An arginine on the target's first helix stood out in a site made largely of aromatic and aliphatic side chains. The target was D-alanine-poly(phosphoribitol) ligase from Streptococcus, possibly just one domain of it, and the binder was a 63-residue minibinder. All structures and changes in binding described here were computed, not measured.

Target sequence: MLHDMIERIEHFAQVQADFPVYNILGDVHTYGDLKADSDALATYIDFLKIEEKSPVLVFGGQEYEMLASFVGLTKSGHAYIPVDQHTALERIEAILAIAEPSLIIAVGDFPLEITHIPIIKSAELKTIFAQQSDYHLTHSVKGDDNYYIIFTSGTTGQPKGVQISHDNCLVLPIG

Starting binder: DRRERMDVIYDEGKKTLTAIIYYYDGGRTTVVTLTFLVDDDDEEDREKALAMAFPFFFLFVNR

In the starting model, the binder's third strand paired with the target's strand at Val21 and Asn23. Its helix lay across a greasy surface including the target's Met5, Leu67 and Ile150, and its Asp45 formed a salt bridge with that arginine, Arg8. Each round made several replacements in the template, the best design up to that point.

Round 1 put threonine in place of Tyr22, proline in place of Leu37, leucine in place of Ala51 and tyrosine in place of Phe57, and the model expected binding to rise sharply. Ala51 had only grazed the target, whereas leucine packed against the target's Ile164 and Cys169 and made a backbone hydrogen bond to Tyr148. Filling that space may have driven the gain. Pro37 kept the target's Phe12 and Tyr31 but lost leucine's other contacts, and binder positions 22 and 57 made no lasting contact. This design became the template.

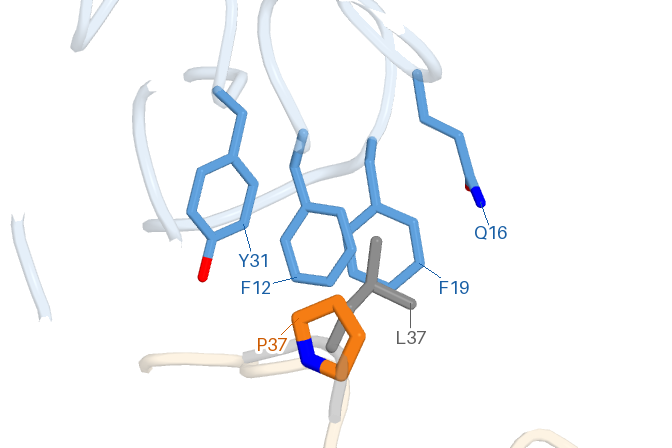
Proline in place of Leu37 near Phe12 and Tyr31, with the old side chain gray, the new one orange and target residues blue. Each close-up shows one of several predicted models, with close polar atoms joined by dashes; some don't hold up in repeat predictions, and the text doesn't count them.

With isoleucine in place of Val31, phenylalanine in place of Ala49 and tyrosine in place of Phe58, the binder of round 2 was predicted to bind better. Phe58 had rested on the target's Ile150 and Thr152; tyrosine lay against Pro82 and Ile150 and hydrogen-bonded to the backbone of Phe151. Ile31 kept the backbone pairing with the target's Leu25, and Phe49 only brushed Met5. None was tested alone, and all three were carried forward.

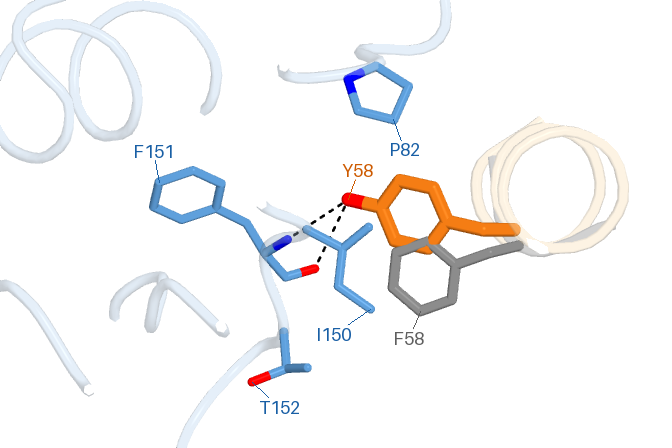
Tyrosine in place of Phe58, beside the target's Pro82, Ile150, Phe151 and Thr152.

In round 3, proline in place of Ile31, methionine in place of Leu34, leucine in place of Met52 and phenylalanine in place of Tyr58 greatly hindered predicted binding. Proline has no backbone amide hydrogen and fits poorly in a paired strand, so the lost hydrogen bond to the target's Leu25 was a likely cause. Phe58 also lost steady contact. Met34 added the target's Leu67, and Leu52 traded Met5 for Leu67.

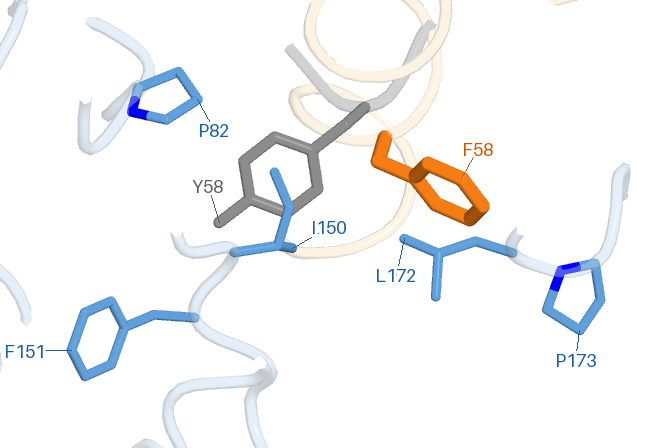
Phenylalanine in place of Tyr58, with the target's Pro82, Ile150 and Phe151.

Round 4 introduced leucine in place of each of Thr30, Asp45 and Phe60; relative to the template, computed binding persisted about unchanged. Leu45 gave up the salt bridge but packed against the target's His3 and Arg8, suggesting that the charge pair was dispensable. Leu30 touched the target's Leu25 as threonine had, and Leu60 drew back from Gln62. The template stayed as it was.

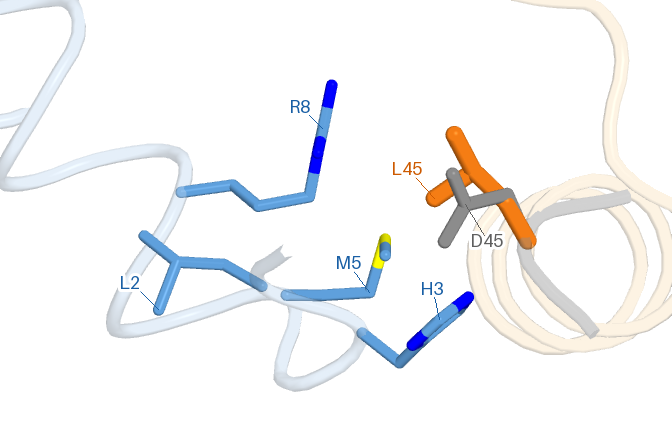
Leucine in place of Asp45, near the target's His3 and Arg8.

For round 5, with leucine in place of Asp45 and of Phe60, phenylalanine in place of Met52 and tyrosine in place of Phe54, the model expected binding to rise. Met52 had reached only the target's Met5, while the broader ring spanned Met5, Leu67 and Val71. Position 54 shifted from the target's Ile150 to Leu172. The leucines behaved as in the neutral round 4, which pointed to the aromatic replacements as the likelier source. All four entered the template.

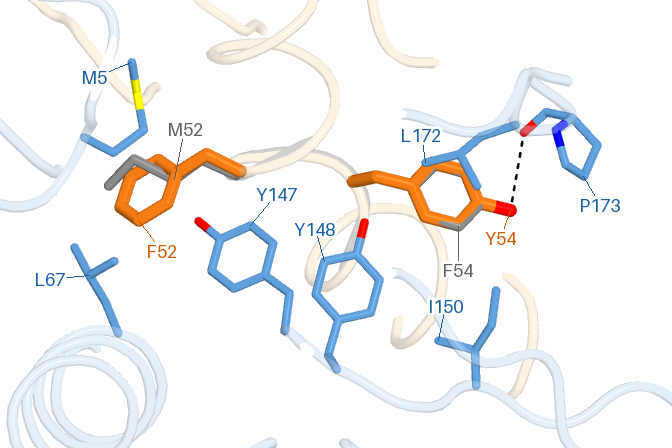
Phenylalanine in place of Met52 and tyrosine in place of Phe54, with the target's Met5, Leu67, Ile150 and Leu172.

Given leucine in place of Pro37, aspartate in place of Leu45 and leucine in place of Phe56, the round 6 binder was predicted to bind about the same. Leu37 regained the target's Gln16, and Asp45 restored the bridge to Arg8. Leu56 kept the target's Tyr22 and Gln62 but lost Met66, Leu67 and Phe70. Gains and losses may have cancelled, or these positions may simply have been tolerant. The template was retained.

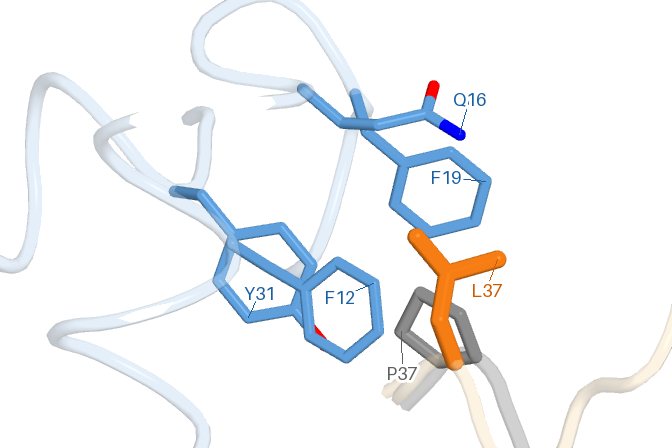
Leucine in place of Pro37, among the target's Phe12, Gln16, Phe19 and Tyr31.

In round 7, tryptophan in place of Phe49, leucine in place of Phe56 and glycine in place of Leu59 hindered modelled binding. Leu59 had nestled among the target's Met66, Pro82, Val83 and Asp84; glycine left that space empty and tends to weaken a helix. It was the main suspect, because Trp49 still met the target's Met5, and Leu56, though again short of Met66 and Leu67, had been tolerated in round 6.

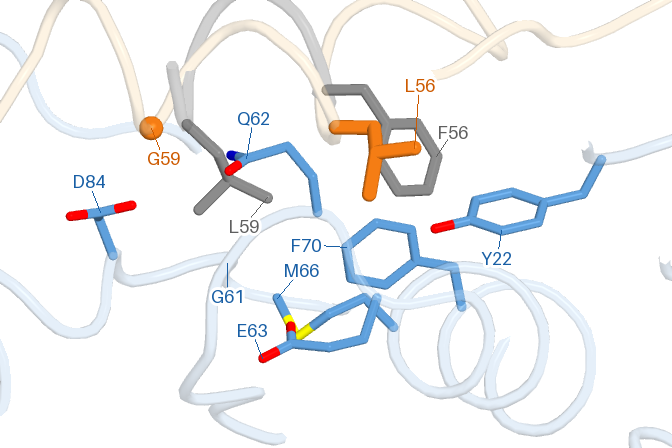
Leucine in place of Phe56 and glycine in place of Leu59, near the target's Tyr22, Met66, Phe70 and Asp84.

Round 8 brought valine in place of Leu45, tyrosine in place of Leu50 and glutamine in place of Asn62, and predicted binding remained level with the template. Val45 moved from the target's His3 and Arg8 to Met1. Binder positions 50 and 62 made at most glancing contact before or after, so little was apparently at stake. None of these was kept.

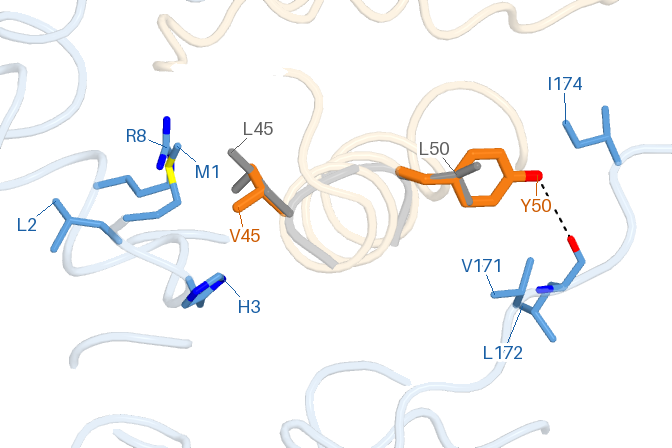
Valine in place of Leu45 and tyrosine in place of Leu50, with the target's Met1, His3, Arg8 and Leu172.

For aspartate in place of Leu34, serine in place of Asp40 and lysine in place of Pro55, in round 9, the model expected binding to fall steeply. It could not place the binder reliably, so only the old contacts offered clues. Leu34 had covered the target's Val21 and Tyr22, and Pro55 had sat against Tyr80 and Tyr148. Burying a charge at either spot would probably be costly, whereas Asp40 had scarcely touched the target.

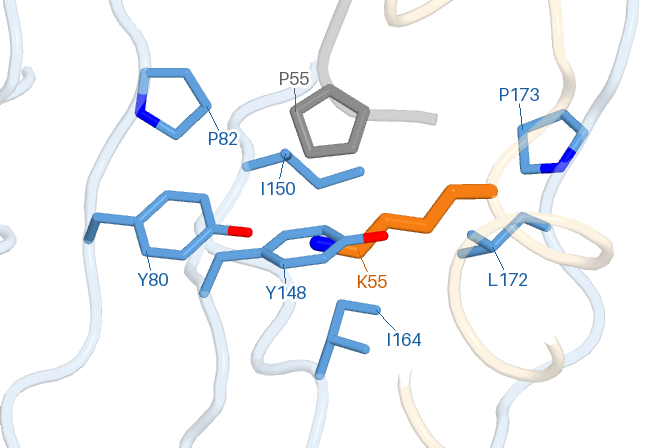
Lysine in place of Pro55, laid onto the earlier pose, near the target's Tyr80 and Tyr148.

With glutamine in place of Leu34, leucine in place of Tyr57, serine in place of Tyr58 and arginine in place of Leu59, the round 10 binder was predicted to bind far worse. Again no dependable pose emerged. Position 57 had been out of contact, but the other three had packed on the target's Tyr22, Pro82, Ile150 and their neighbours. Polar side chains probably could not supply the same greasy cover.

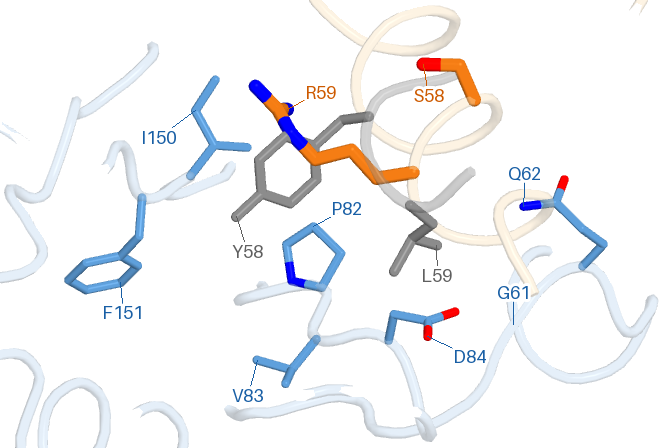
Arginine in place of Leu59 and serine in place of Tyr58, laid onto the earlier pose, by the target's Pro82, Asp84 and Ile150.

In round 11, isoleucine in place of Leu34, glutamate in place of Val38, tyrosine in place of Asp42 and isoleucine in place of Tyr58 strongly hindered predicted binding. Ile58 held the target's Ile150 but lost Pro82 and the bond to Phe151, perhaps for want of a ring's reach. Tyr42 lost aspartate's contacts with the target's Met1 and His3, Ile34 lost Val21, and position 38 stayed marginal. The cost may have been shared.

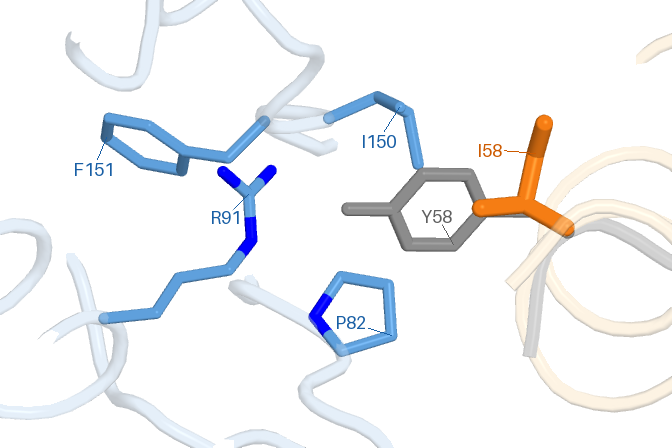
Isoleucine in place of Tyr58, with the target's Pro82, Ile150 and Phe151.

Round 12 carried phenylalanine in place of Leu34, methionine in place of Val38, glutamate in place of Asp39 and glutamate in place of Leu45; against the template, computed binding was essentially unchanged. Phe34 kept the target's Tyr22 and exchanged Val21 for Leu67, so a larger hydrophobe seemed to fit. Glu45 formed a salt bridge with the target's Arg8 to no evident benefit, and the two loop positions lost only faint contacts. The template stood.

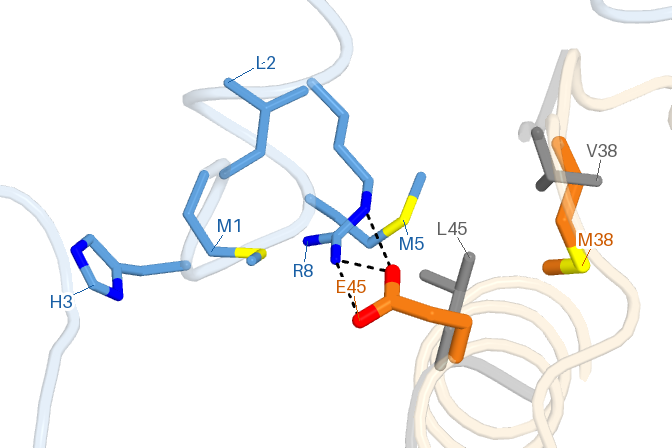
Glutamate in place of Leu45 and methionine in place of Val38, near the target's Met1, His3 and Arg8.

For round 13, glutamine in place of Thr33, tyrosine in place of Val38 and leucine in place of Asp42 led the model to expect binding to fall. Gln33 preserved the backbone bond to the target's Asn23, and Tyr38 barely reached Arg8. Leu42 lost the hold on the target's Met1 and His3, as Tyr42 had, hinting that aspartate was useful there. Giving up threonine, which favors strands, may also have mattered.

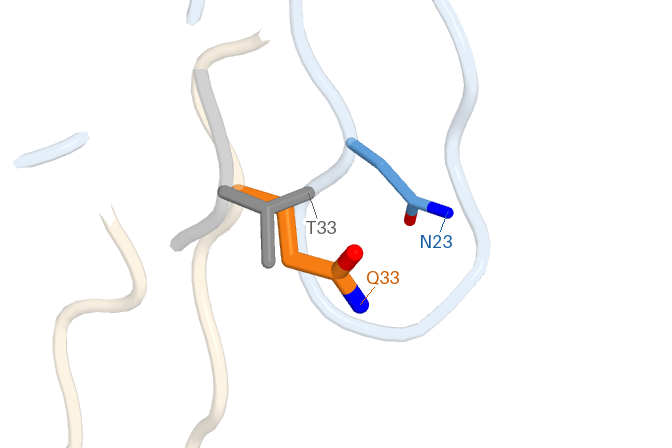
Glutamine in place of Thr33, opposite the target's Asn23.

With proline in place of Val8, threonine in place of Tyr24, glutamate in place of Leu45 and alanine in place of Phe49, the round 14 binder was expected to bind much worse. Ala49 no longer reached the target's Met5, while Glu45 bridged to Arg8 as in the neutral round 12. These contacts hardly explained so large a drop. Binder positions 8 and 24 lay away from the target, so damage to the binder's own sheet, especially from proline, was a reasonable guess.

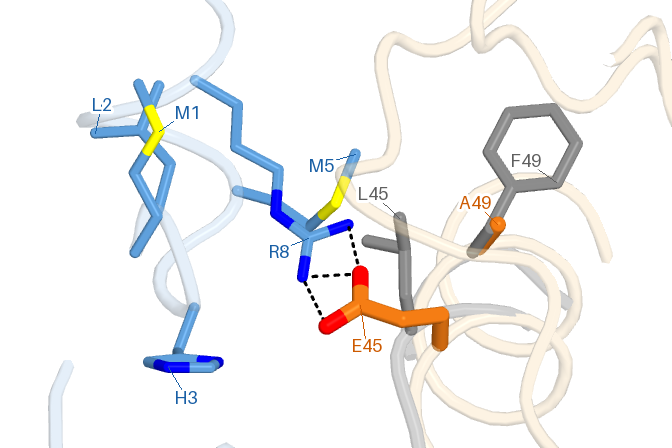
Glutamate in place of Leu45 and alanine in place of Phe49, with the target's Met5 and Arg8.

In round 15, aspartate in place of Leu45, leucine in place of Lys48 and phenylalanine in place of Tyr58 were together neutral for predicted binding, and were not adopted. Asp45 again paired with the target's Arg8. Leu48 exchanged a hydrogen bond to the backbone of the target's His166 for packing on His3, Asp4, Met5, Arg8 and His166. Phe58 lay against the target's Pro82, Ile150 and Phe151, suggesting that the hydroxyl was optional and that its removal alone had not caused the fall in round 3.

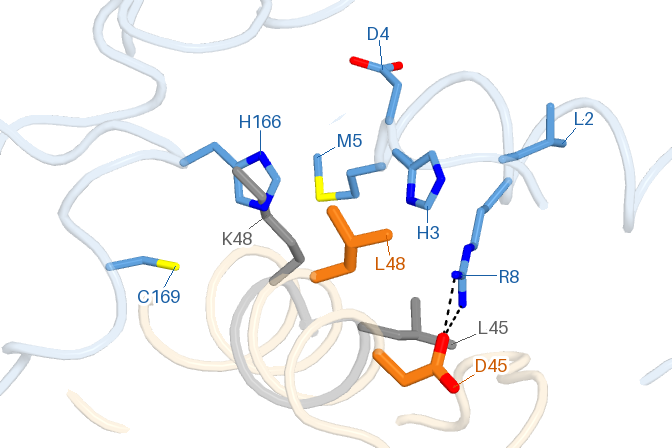
Leucine in place of Lys48 and aspartate in place of Leu45, near the target's His3, Met5, Arg8 and His166.

Round 16 put glutamine in place of Leu34, glutamine in place of Asp39 and arginine in place of Tyr57, and modelled binding deteriorated sharply from the template. The binder shifted, losing its pairing with the target's Leu25, and Gln34 ended up loosely near Cys169 instead of on Val21 and Tyr22. Binder positions 39 and 57 had offered little or no contact, so polarity at position 34 was the likeliest cause.

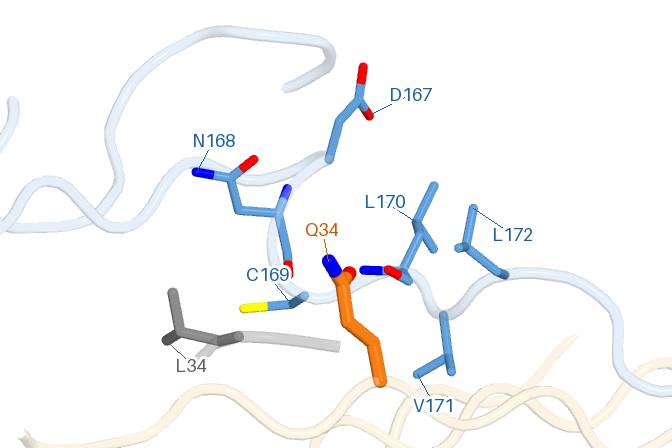
Glutamine in place of Leu34, with the old binder laid onto the new pose, near the target's Cys169, Leu170 and Val171.

For leucine in place of Thr33, valine in place of Asp40 and valine in place of Phe52, in round 17, the model expected a large fall in binding. Val52 retained the target's Met5 but fell short of Leu67 and Val71. The strand also loosened, losing backbone bonds to the target's Asn23 and Leu25, and either loss could have been responsible. Position 40 stayed peripheral.

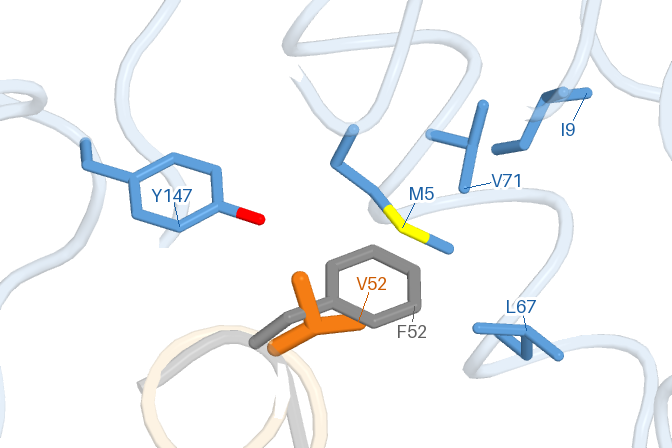
Valine in place of Phe52, with the target's Met5, Leu67 and Val71.

With valine in place of Ile31, serine in place of Val32, methionine in place of Phe52 and histidine in place of Leu59, the round 18 binder was predicted to bind far worse. Val31 kept its backbone pairing, and Ser32 still met the target's Tyr22 but swapped Gln62 for Ile24. Met52 reached only the target's Met5. His59 gained a hydrogen bond to the backbone of the target's Val83 but lost Met66. One new polar bond apparently could not repay the lost hydrophobic packing.

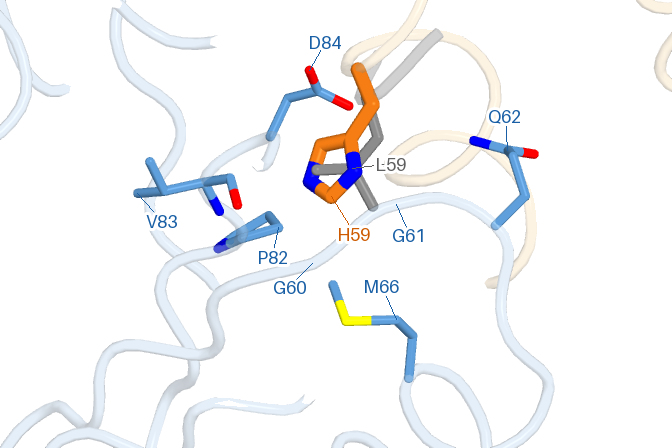
Histidine in place of Leu59, among the target's Met66, Pro82, Val83 and Asp84.

The best design overall was that of round 5, which combined the replacements of rounds 1, 2 and 5. It was predicted to bind far better than the start, with a confidently modelled interface.

Final binder: DRRERMDVIYDEGKKTLTAIITYYDGGRTTIVTLTFPVDDDDEELREKFLLFAYPFYYLLVNR

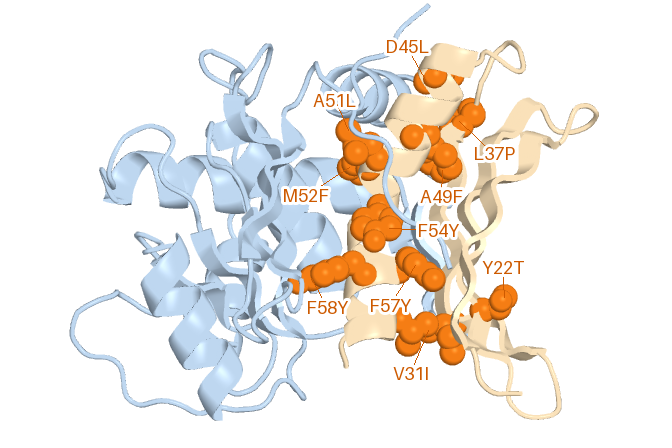
The whole final complex, with the target pale blue, the binder pale orange and side chains that differ from the start as orange spheres.

The predictions favored an unbroken binder strand at positions 31 to 35, paired with the target's Leu25, Asn23 and Val21, with leucine or phenylalanine at position 34 over Tyr22. On the binder's helix they favored leucine at 51 against the target's Ile164 and Cys169, phenylalanine at 52 across Met5, Leu67 and Val71, an aromatic ring at 58 on Pro82 and Ile150, and leucine at 59 beside Met66. The binder's Thr33, Asp42 and Pro55 seemed worth keeping, though no replacement was tested alone. Positions 37 and 45 were permissive, and a salt bridge to the target's Arg8 brought no evident advantage. The predictions went against designs with proline within the binder's strands at 8 or 31, polar or charged residues at 34, 55 or 59, or smaller side chains at 52 or 59.